User: An arginine on one of the target's helices sits amid a binder's aromatic and acidic side chains. The target is a bacterial DNA-binding transcriptional regulator of the IscR family, and its partner is a 65-residue minibinder.

Target: MSANSRLTVAVHILSWMALVARKRADPVTSERIALSVNTNPVVIRRTLGLLHKAGLVRSHRGVNAGWTLAKSAAAITLRDVSAALEQEGPFGLHASPPNPGCPVGRGIQPALSRVYGSLDHLIQQHLARTTIEQVLADTLSMTPGSNGI

Starting binder: DYDFDEDDENDYEFLMDIVNDPKLYRWLMRKFRRRYGPGVNKRDFVRLFKRYLKDNDAFFAFLDQ

Co-folded model of the target and the binder:
């Protein structure tokens, strides 16, 4: 099982944008964002597109093209970000149907779907308690030179 | 324009962003050719790109390889 790396990247993008927004409200380019995240530029562009569709960022065109937050960082929860990415939960069922001639094979997927659904609900509720502003604050508290040097 | 509906507007904009940025286009074309063979042309690129836009999990997995 892996933590959803797509969520981490999206949260990084929004946290970085929130930090920059404290200084200036100017749009930031996906190239500037990609430097901070240190990942391929197509991932950044796609992620920003999904966040835009969800109303979490605004796209600006023209000479000063770029991206801005559409909401205060304090108003964006990790649940909002997770929903924007439209991802499946962390636990998948069998890739192929189990053996239908077996009572375990017939019943296991519906039984586990209920368990995984309950877990996903709890995960989403927990994510709803944390904002981008809080993530940024925690991030800065853990880095040397968070005082600007 | 042809088969785009309202839900595809962001996808069309994303496609155009890539196609009109030579650095991004070459980067992604290189990945497509590595995965699907050196014969991938621009028509194939658009077809593959549109297919990936319908399956975000597959697309992000492909981009991360």
């Amino acid at each position: 099982m892996s933590a959803n790396s797509r969520l981490t990247v999206a949260v990084h993008i929004l946290s970085w944008m929130a930090l920059v927004a404290r200084k200036r409200a100017d749009p930031v380019t996906s190239e500037r964002i990609a430097l901070s995240v240190n990942t391929n530029p197509v991932v950044i562009r796609r992620t920003l597109g999904l966040l835009h569709k969800a109303g979490l960022v605004r796209s600006h065109r023209g000479v000063n093209a770029g991206w801005t937050l559409a909401k205060s960082a304090a108003a964006i929860t990790l649940r909002d970000v997770s929903a924007a990415l439209e991802q499946e939960g962390p636990f998948g069922l069998h890739a192929s149907p189990p053996n239908p001639g077996c009572p375990v094979g017939r019943g296991i997927q519906p039984a586990l779907s209920r368990v995984y659904g309950s877990l996903d609900h709890l995960i989403q509720q927990h994510l709803a308690r944390t904002t981008i502003e809080q993530v940024l604050a925690d991030t800065l508290s853990m880095t040397p030179g968070s005082n600007g040097i | 324009d042809y088969d785009f509906d309202e839900d595809d507007e962001n996808d069309y904009e994303f496609l155009m962003d890539i196609v009109n940025d030579p650095k991004l286009y070459r980067w992604l074309m290189r990945k497509f050719r590595r995965r699907y063979g050196p014969g991938v042309n621009k028509r194939d690129f658009v077809r593959l790109f549109k297919r990936y836009l319908k399956d975000n999990d597959a697309f992000f997995a492909f981009l991360d390889q």

Reply: That is the target's Arg46. Every structure and binding outcome here is a computational prediction, not an assay result. Each variant is compared with the reference, the best design so far. Swaps are always in the binder, and the contact partners named are the target's.

User: Take leucine in place of Glu13, which grazes Arg61, with aspartate in place of Phe60, which rests against Arg6, Val43, Arg46 and Leu50. Does that make a better binder?

Reply: No, a far worse one is predicted, with no reliable docking. Putting a charge where a ring covers greasy surface is the likely cause, though neither swap is isolated.

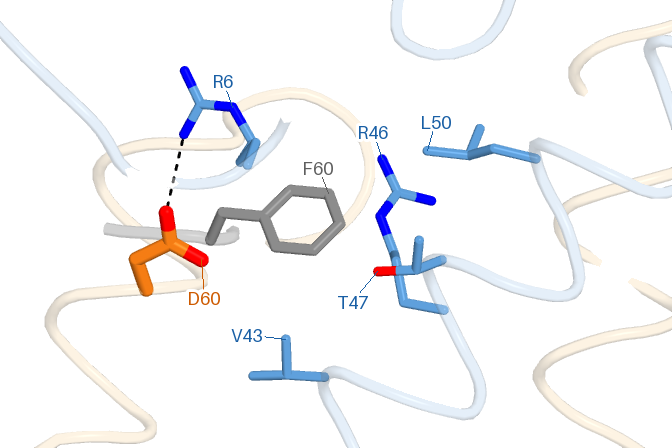
Aspartate in place of Phe60 near the target's Arg6, Val43, Arg46 and Leu50, with the old side chain gray, the new one orange and target residues blue. Throughout, dashed lines are the polar contacts of just the one model drawn; the text follows the consensus of the predictions, so the two can differ.

User: Asn10, in the first helix, lies against Lys53. Does a variant with tyrosine in its place outperform the reference?

Reply: Yes, in the prediction, and it becomes the reference. Tyrosine reaches His52 as well as Lys53, probably because its ring offers a broader packing surface.

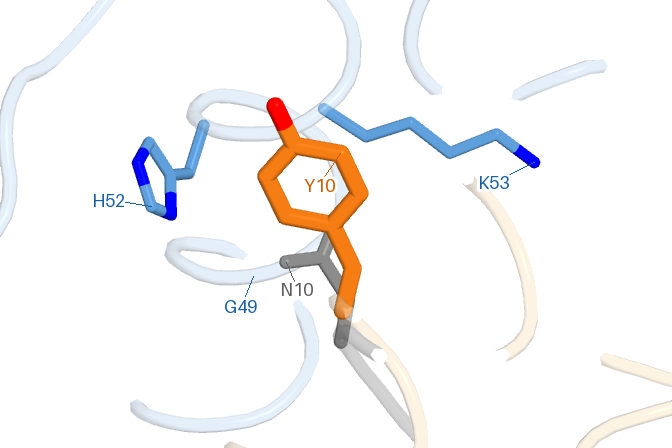
Tyrosine in place of Asn10, with the target's His52 and Lys53.

User: Is glutamate in place of Asp11, which pairs with Arg46, plus aspartate in place of Glu13, which brushes His52, an improvement?

Reply: No; predicted binding is neither better nor worse, so the reference stays. Glu11 keeps the salt bridge, and Asp13 finds no lasting partner.

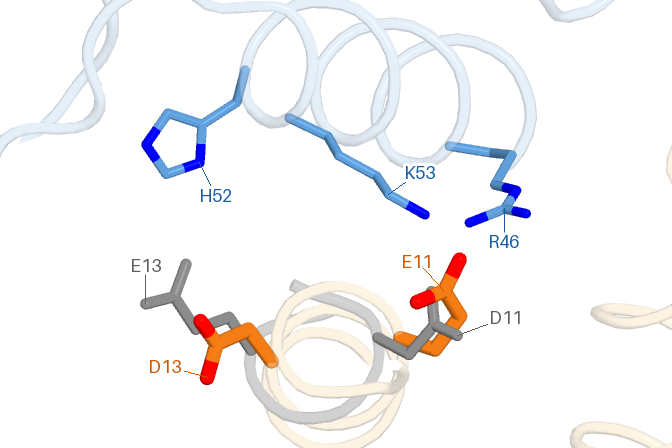
Glutamate in place of Asp11 and aspartate in place of Glu13, with the target's Arg46, His52 and Lys53.

User: Leu53, in the third helix, meets Arg46 through packing and a backbone hydrogen bond. How does tyrosine in its place affect complex formation?

Reply: It is predicted to be strongly disfavored. Tyrosine only skims Arg46, and new packing of binder Trp27 on Pro41 does not compensate. The ring may fit poorly here.

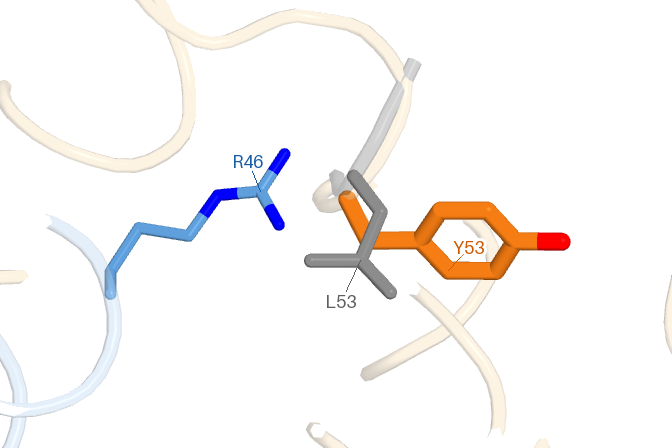
Tyrosine in place of Leu53, with the target's Arg46.

User: Consider aspartate in place of both Asn56, which hydrogen-bonds to Arg46, and Phe60, on its patch around Val43. Stronger or weaker?

Reply: Much weaker, by prediction, and no dependable pose emerges. Losing the ring is again the suspect, but the pair cannot be separated.

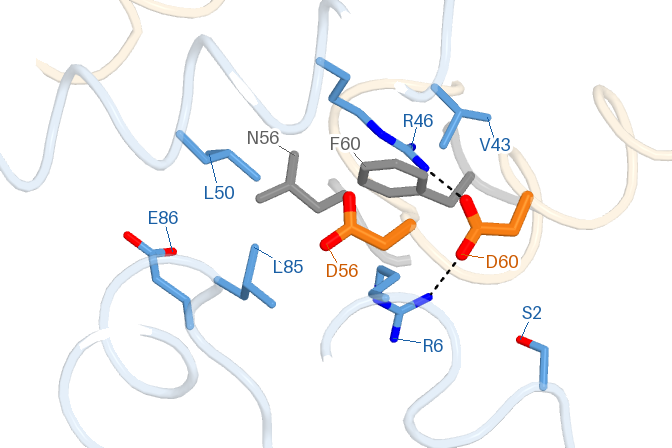
Aspartate in place of Phe60 and Asn56, with target residues including Arg6, Val43, Arg46 and Leu50.

User: Ile18, in the first helix, sits on Val42. Does arginine in its place make a better binder?

Reply: No, a far worse one is expected, with no trustworthy placement. Arginine probably spoils a hydrophobic contact while bringing positive charge to an already basic surface.

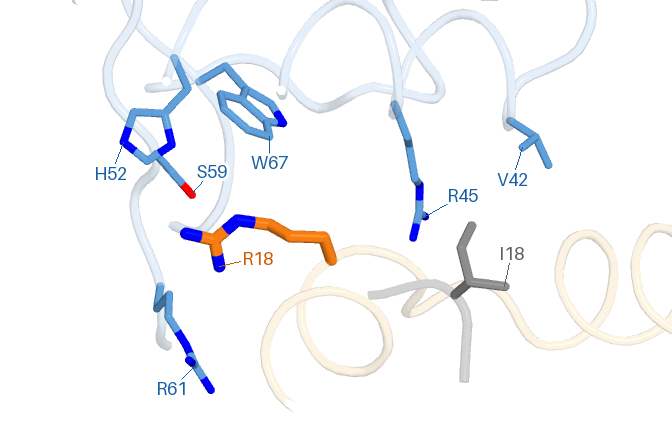
Arginine in place of Ile18, laid onto the earlier design's pose, near the target's Val42, Arg45 and Arg61.

User: Does leucine in place of Phe59, which leans on Arg46, outperform the reference when joined by aspartate in place of Phe60, its neighbor on Val43?

Reply: No, it is predicted to underperform badly, without a settled pose. Every variant carrying Asp60 fares this way, which implicates that swap and leaves Leu59 unjudged.

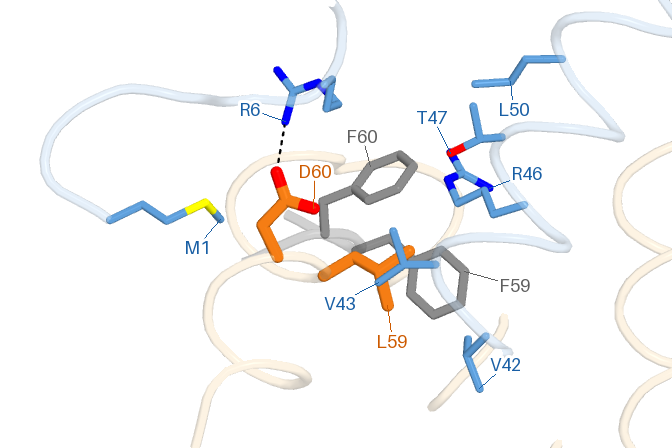
Aspartate in place of Phe60 and leucine in place of Phe59, with target residues including Val42, Val43 and Arg46.

User: Is leucine in place of Tyr10, which spans His52 and Lys53, with asparagine in place of Glu13, which grazes His52, an improvement?

Reply: No, a predicted regression. Leucine keeps His52 but loses Lys53, and Asn13 has no stable contact. That fits a preference for the ring, although either swap could contribute.

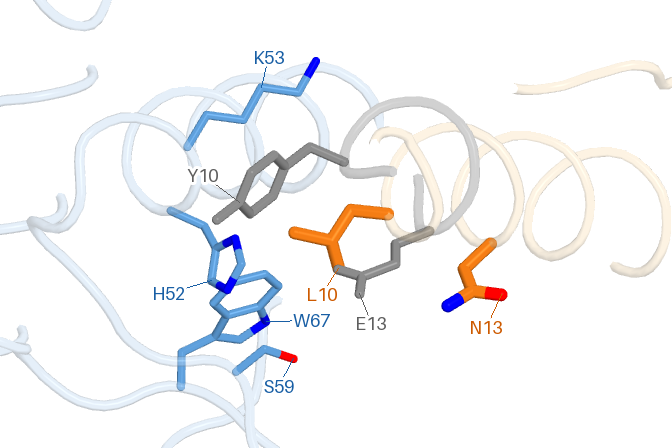
Leucine in place of Tyr10 and asparagine in place of Glu13, near the target's His52 and Lys53.

User: In the fourth helix, Asn56 hydrogen-bonds to Arg46 and Asp64 just reaches Val43. What follows from aspartate in place of Asn56 and asparagine in place of Asp64?

Reply: Complex formation is predicted to be favored, and both swaps enter the reference. Asp56 forms a salt bridge with Arg46 and packs against Arg6, while Asn64 hydrogen-bonds to Thr39. These gains plausibly outweigh binder Phe60 leaving Leu50.

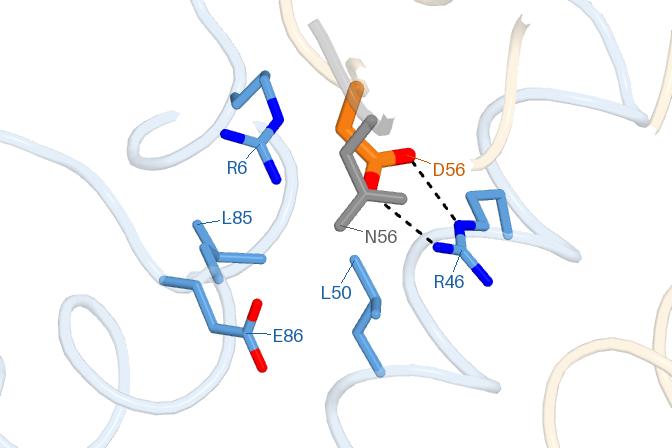
Aspartate in place of Asn56, with target residues including Arg6, Arg46 and Leu50.

User: Loop residue Asp21 pairs with Arg45 but lies near the like-charged Glu31, and Asp56 touches Arg6 and Arg46. With tyrosine in place of Asp21 and asparagine in place of Asp56, stronger or weaker?

Reply: Weaker, as modelled. Tyr21 hardly meets Glu31 or Arg45, and Asn56 returns to a hydrogen bond with Arg46. Binder Phe60 regains Leu50, but Asn64 loses Thr39. Giving up salt bridges at both positions probably hurts.

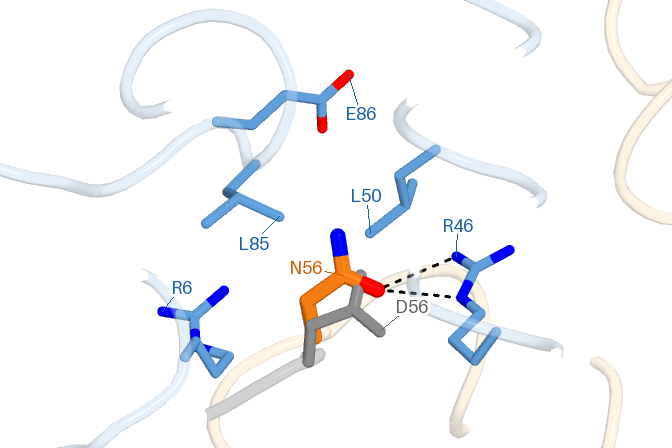
Asparagine in place of Asp56, with target residues including Arg6, Arg46 and Leu50.

User: Asp57 now forms a salt bridge with Arg6. Does glutamine in its place make a better binder?

Reply: No, a worse one is predicted. Glutamine only brushes Asn4 and Arg6, suggesting that the negative charge matters here.

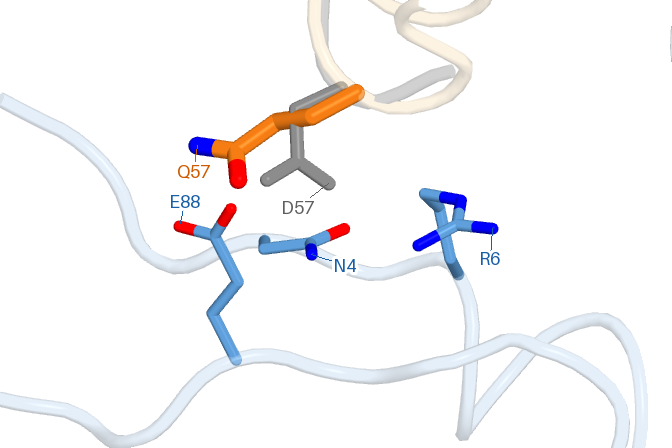
Glutamine in place of Asp57, with the target's Asn4, Arg6 and Glu88.

User: Does glutamate in place of Asp11, the partner of Arg46, outperform the reference as a lone swap?

Reply: No, it underperforms in the prediction. The salt bridge survives, so the contacts do not explain the drop. The same swap was tolerated earlier alongside Asp13, so context may matter.

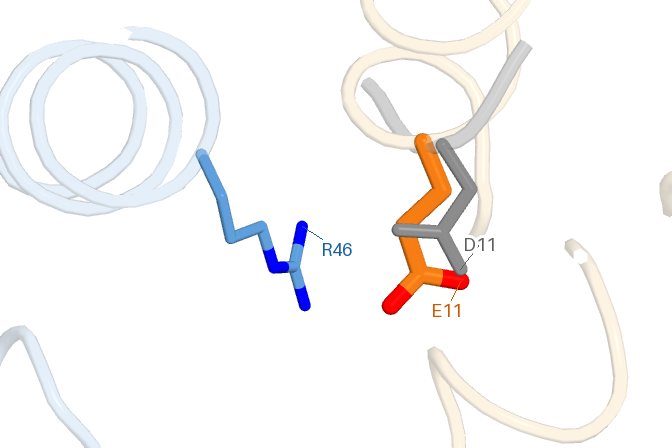
Glutamate in place of Asp11, with the target's Arg46.

User: Is phenylalanine in place of Asp11, paired with Arg46, plus tryptophan in place of Phe14, lying over Arg45 and Arg46, an improvement?

Reply: No, a large predicted regression, with no convincing pose. Lost charge pairing, crowding or both could be responsible.

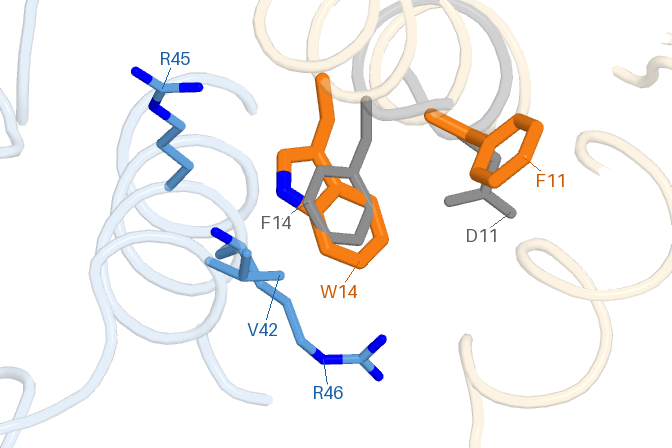
Tryptophan in place of Phe14 and phenylalanine in place of Asp11, with the target's Val42, Arg45 and Arg46.

User: Leu15 has no persistent target contact, while Leu24, in the second helix, rests on Pro41 and Arg45. What do phenylalanine in place of Leu15 and asparagine in place of Leu24 do?

Reply: They are predicted to favor complex formation, and both are carried forward. Phe15 stays off the target, Asn24 packs against Val42, and binder Asp8 gains a salt bridge with Lys53. The binder may seat itself differently, but neither swap can take sole credit.

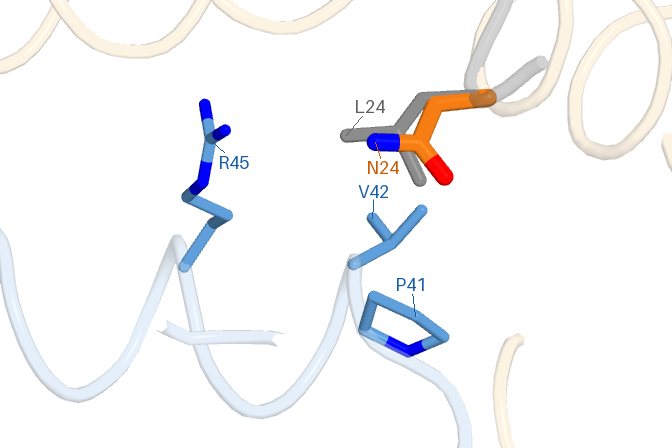
Asparagine in place of Leu24, with the target's Pro41, Val42 and Arg45.

User: Leu53 still packs against Arg46. With asparagine in its place, stronger or weaker?

Reply: Far weaker, as computed. Asparagine hydrogen-bonds to Arg46, but binder Phe14 loses Val42, Asp57 loses Asn4, and Asp56 approaches the like-charged Glu86. Since tyrosine also fares badly, leucine's size and greasiness together may keep the helices arranged.

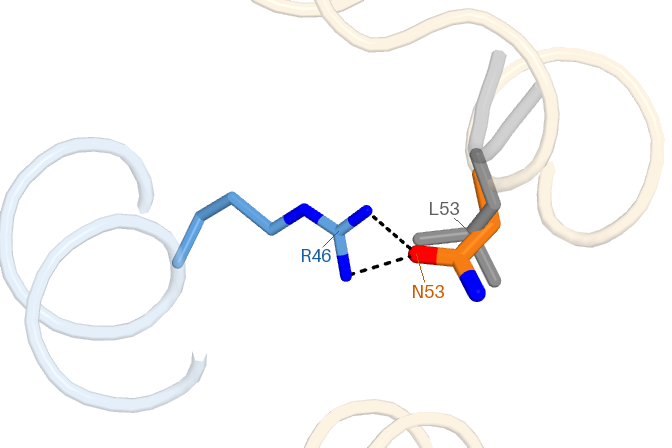
Asparagine in place of Leu53, with the target's Arg46.

User: Glu13 now pairs with Arg61, and loop residue Pro38 has no regular target contact. Do aspartate in place of Glu13 and serine in place of Pro38 make a better binder?

Reply: Yes, a better one is predicted, and it becomes the reference. Asp13 trades the salt bridge for a backbone hydrogen bond with Arg45, and Ser38 stays clear of the target. The contacts give no clear explanation, and Asp13 brought no gain in its earlier pairing.

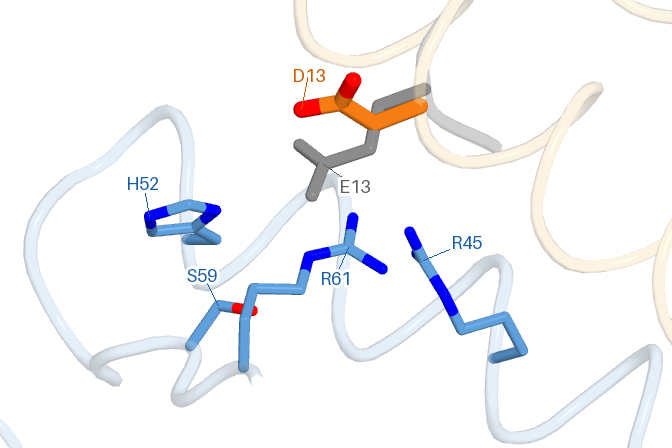
Aspartate in place of Glu13, with target residues including Arg45 and Arg61.

User: Which design is best overall?

Reply: That one, carrying Tyr10, Asp13, Phe15, Asn24, Ser38, Asp56 and Asn64. It is predicted to bind far better than the starting binder, with a confidently modelled interface.

Final binder: DYDFDEDDEYDYDFFMDIVNDPKNYRWLMRKFRRRYGSGVNKRDFVRLFKRYLKDDDAFFAFLNQ

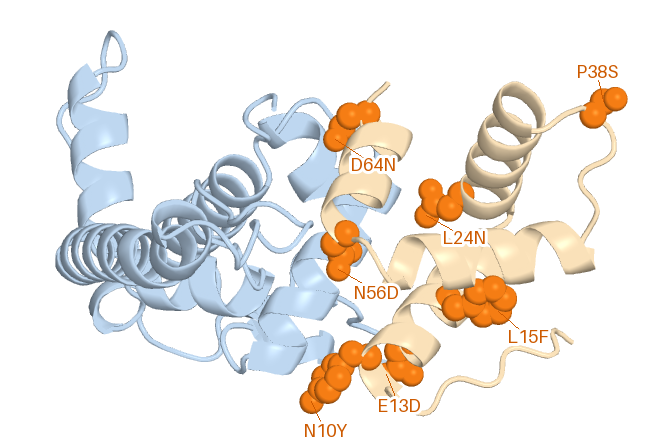
The whole final complex, target pale blue and binder pale orange, with side chains that differ from the start as orange spheres.

User: What does this target want from a binder?

Reply: The predictions favor a hydrophobic center bordered by acids. Binder Phe14, Ile18, Trp27, Phe60 and Leu63 cover the target's Val42 and Val43 region, and Tyr10 lays a ring against His52 and Lys53. Binder Leu53 is worth keeping, although it has no steady target contact in the final model.

Around that center, aspartates meet the target's basic residues: binder Asp11 and Asp56 pair with Arg46, Asp57 with Arg6, Asp17 with Arg45 and Arg61, and Asp8 with Lys53. Binder Asn64 adds a hydrogen bond to Thr39.

The predictions argue against charges at binder positions 18 and 60, a bulkier or polar residue at 53, neutralizing Asp57, lengthening Asp11, and enlarging positions 11 and 14 together.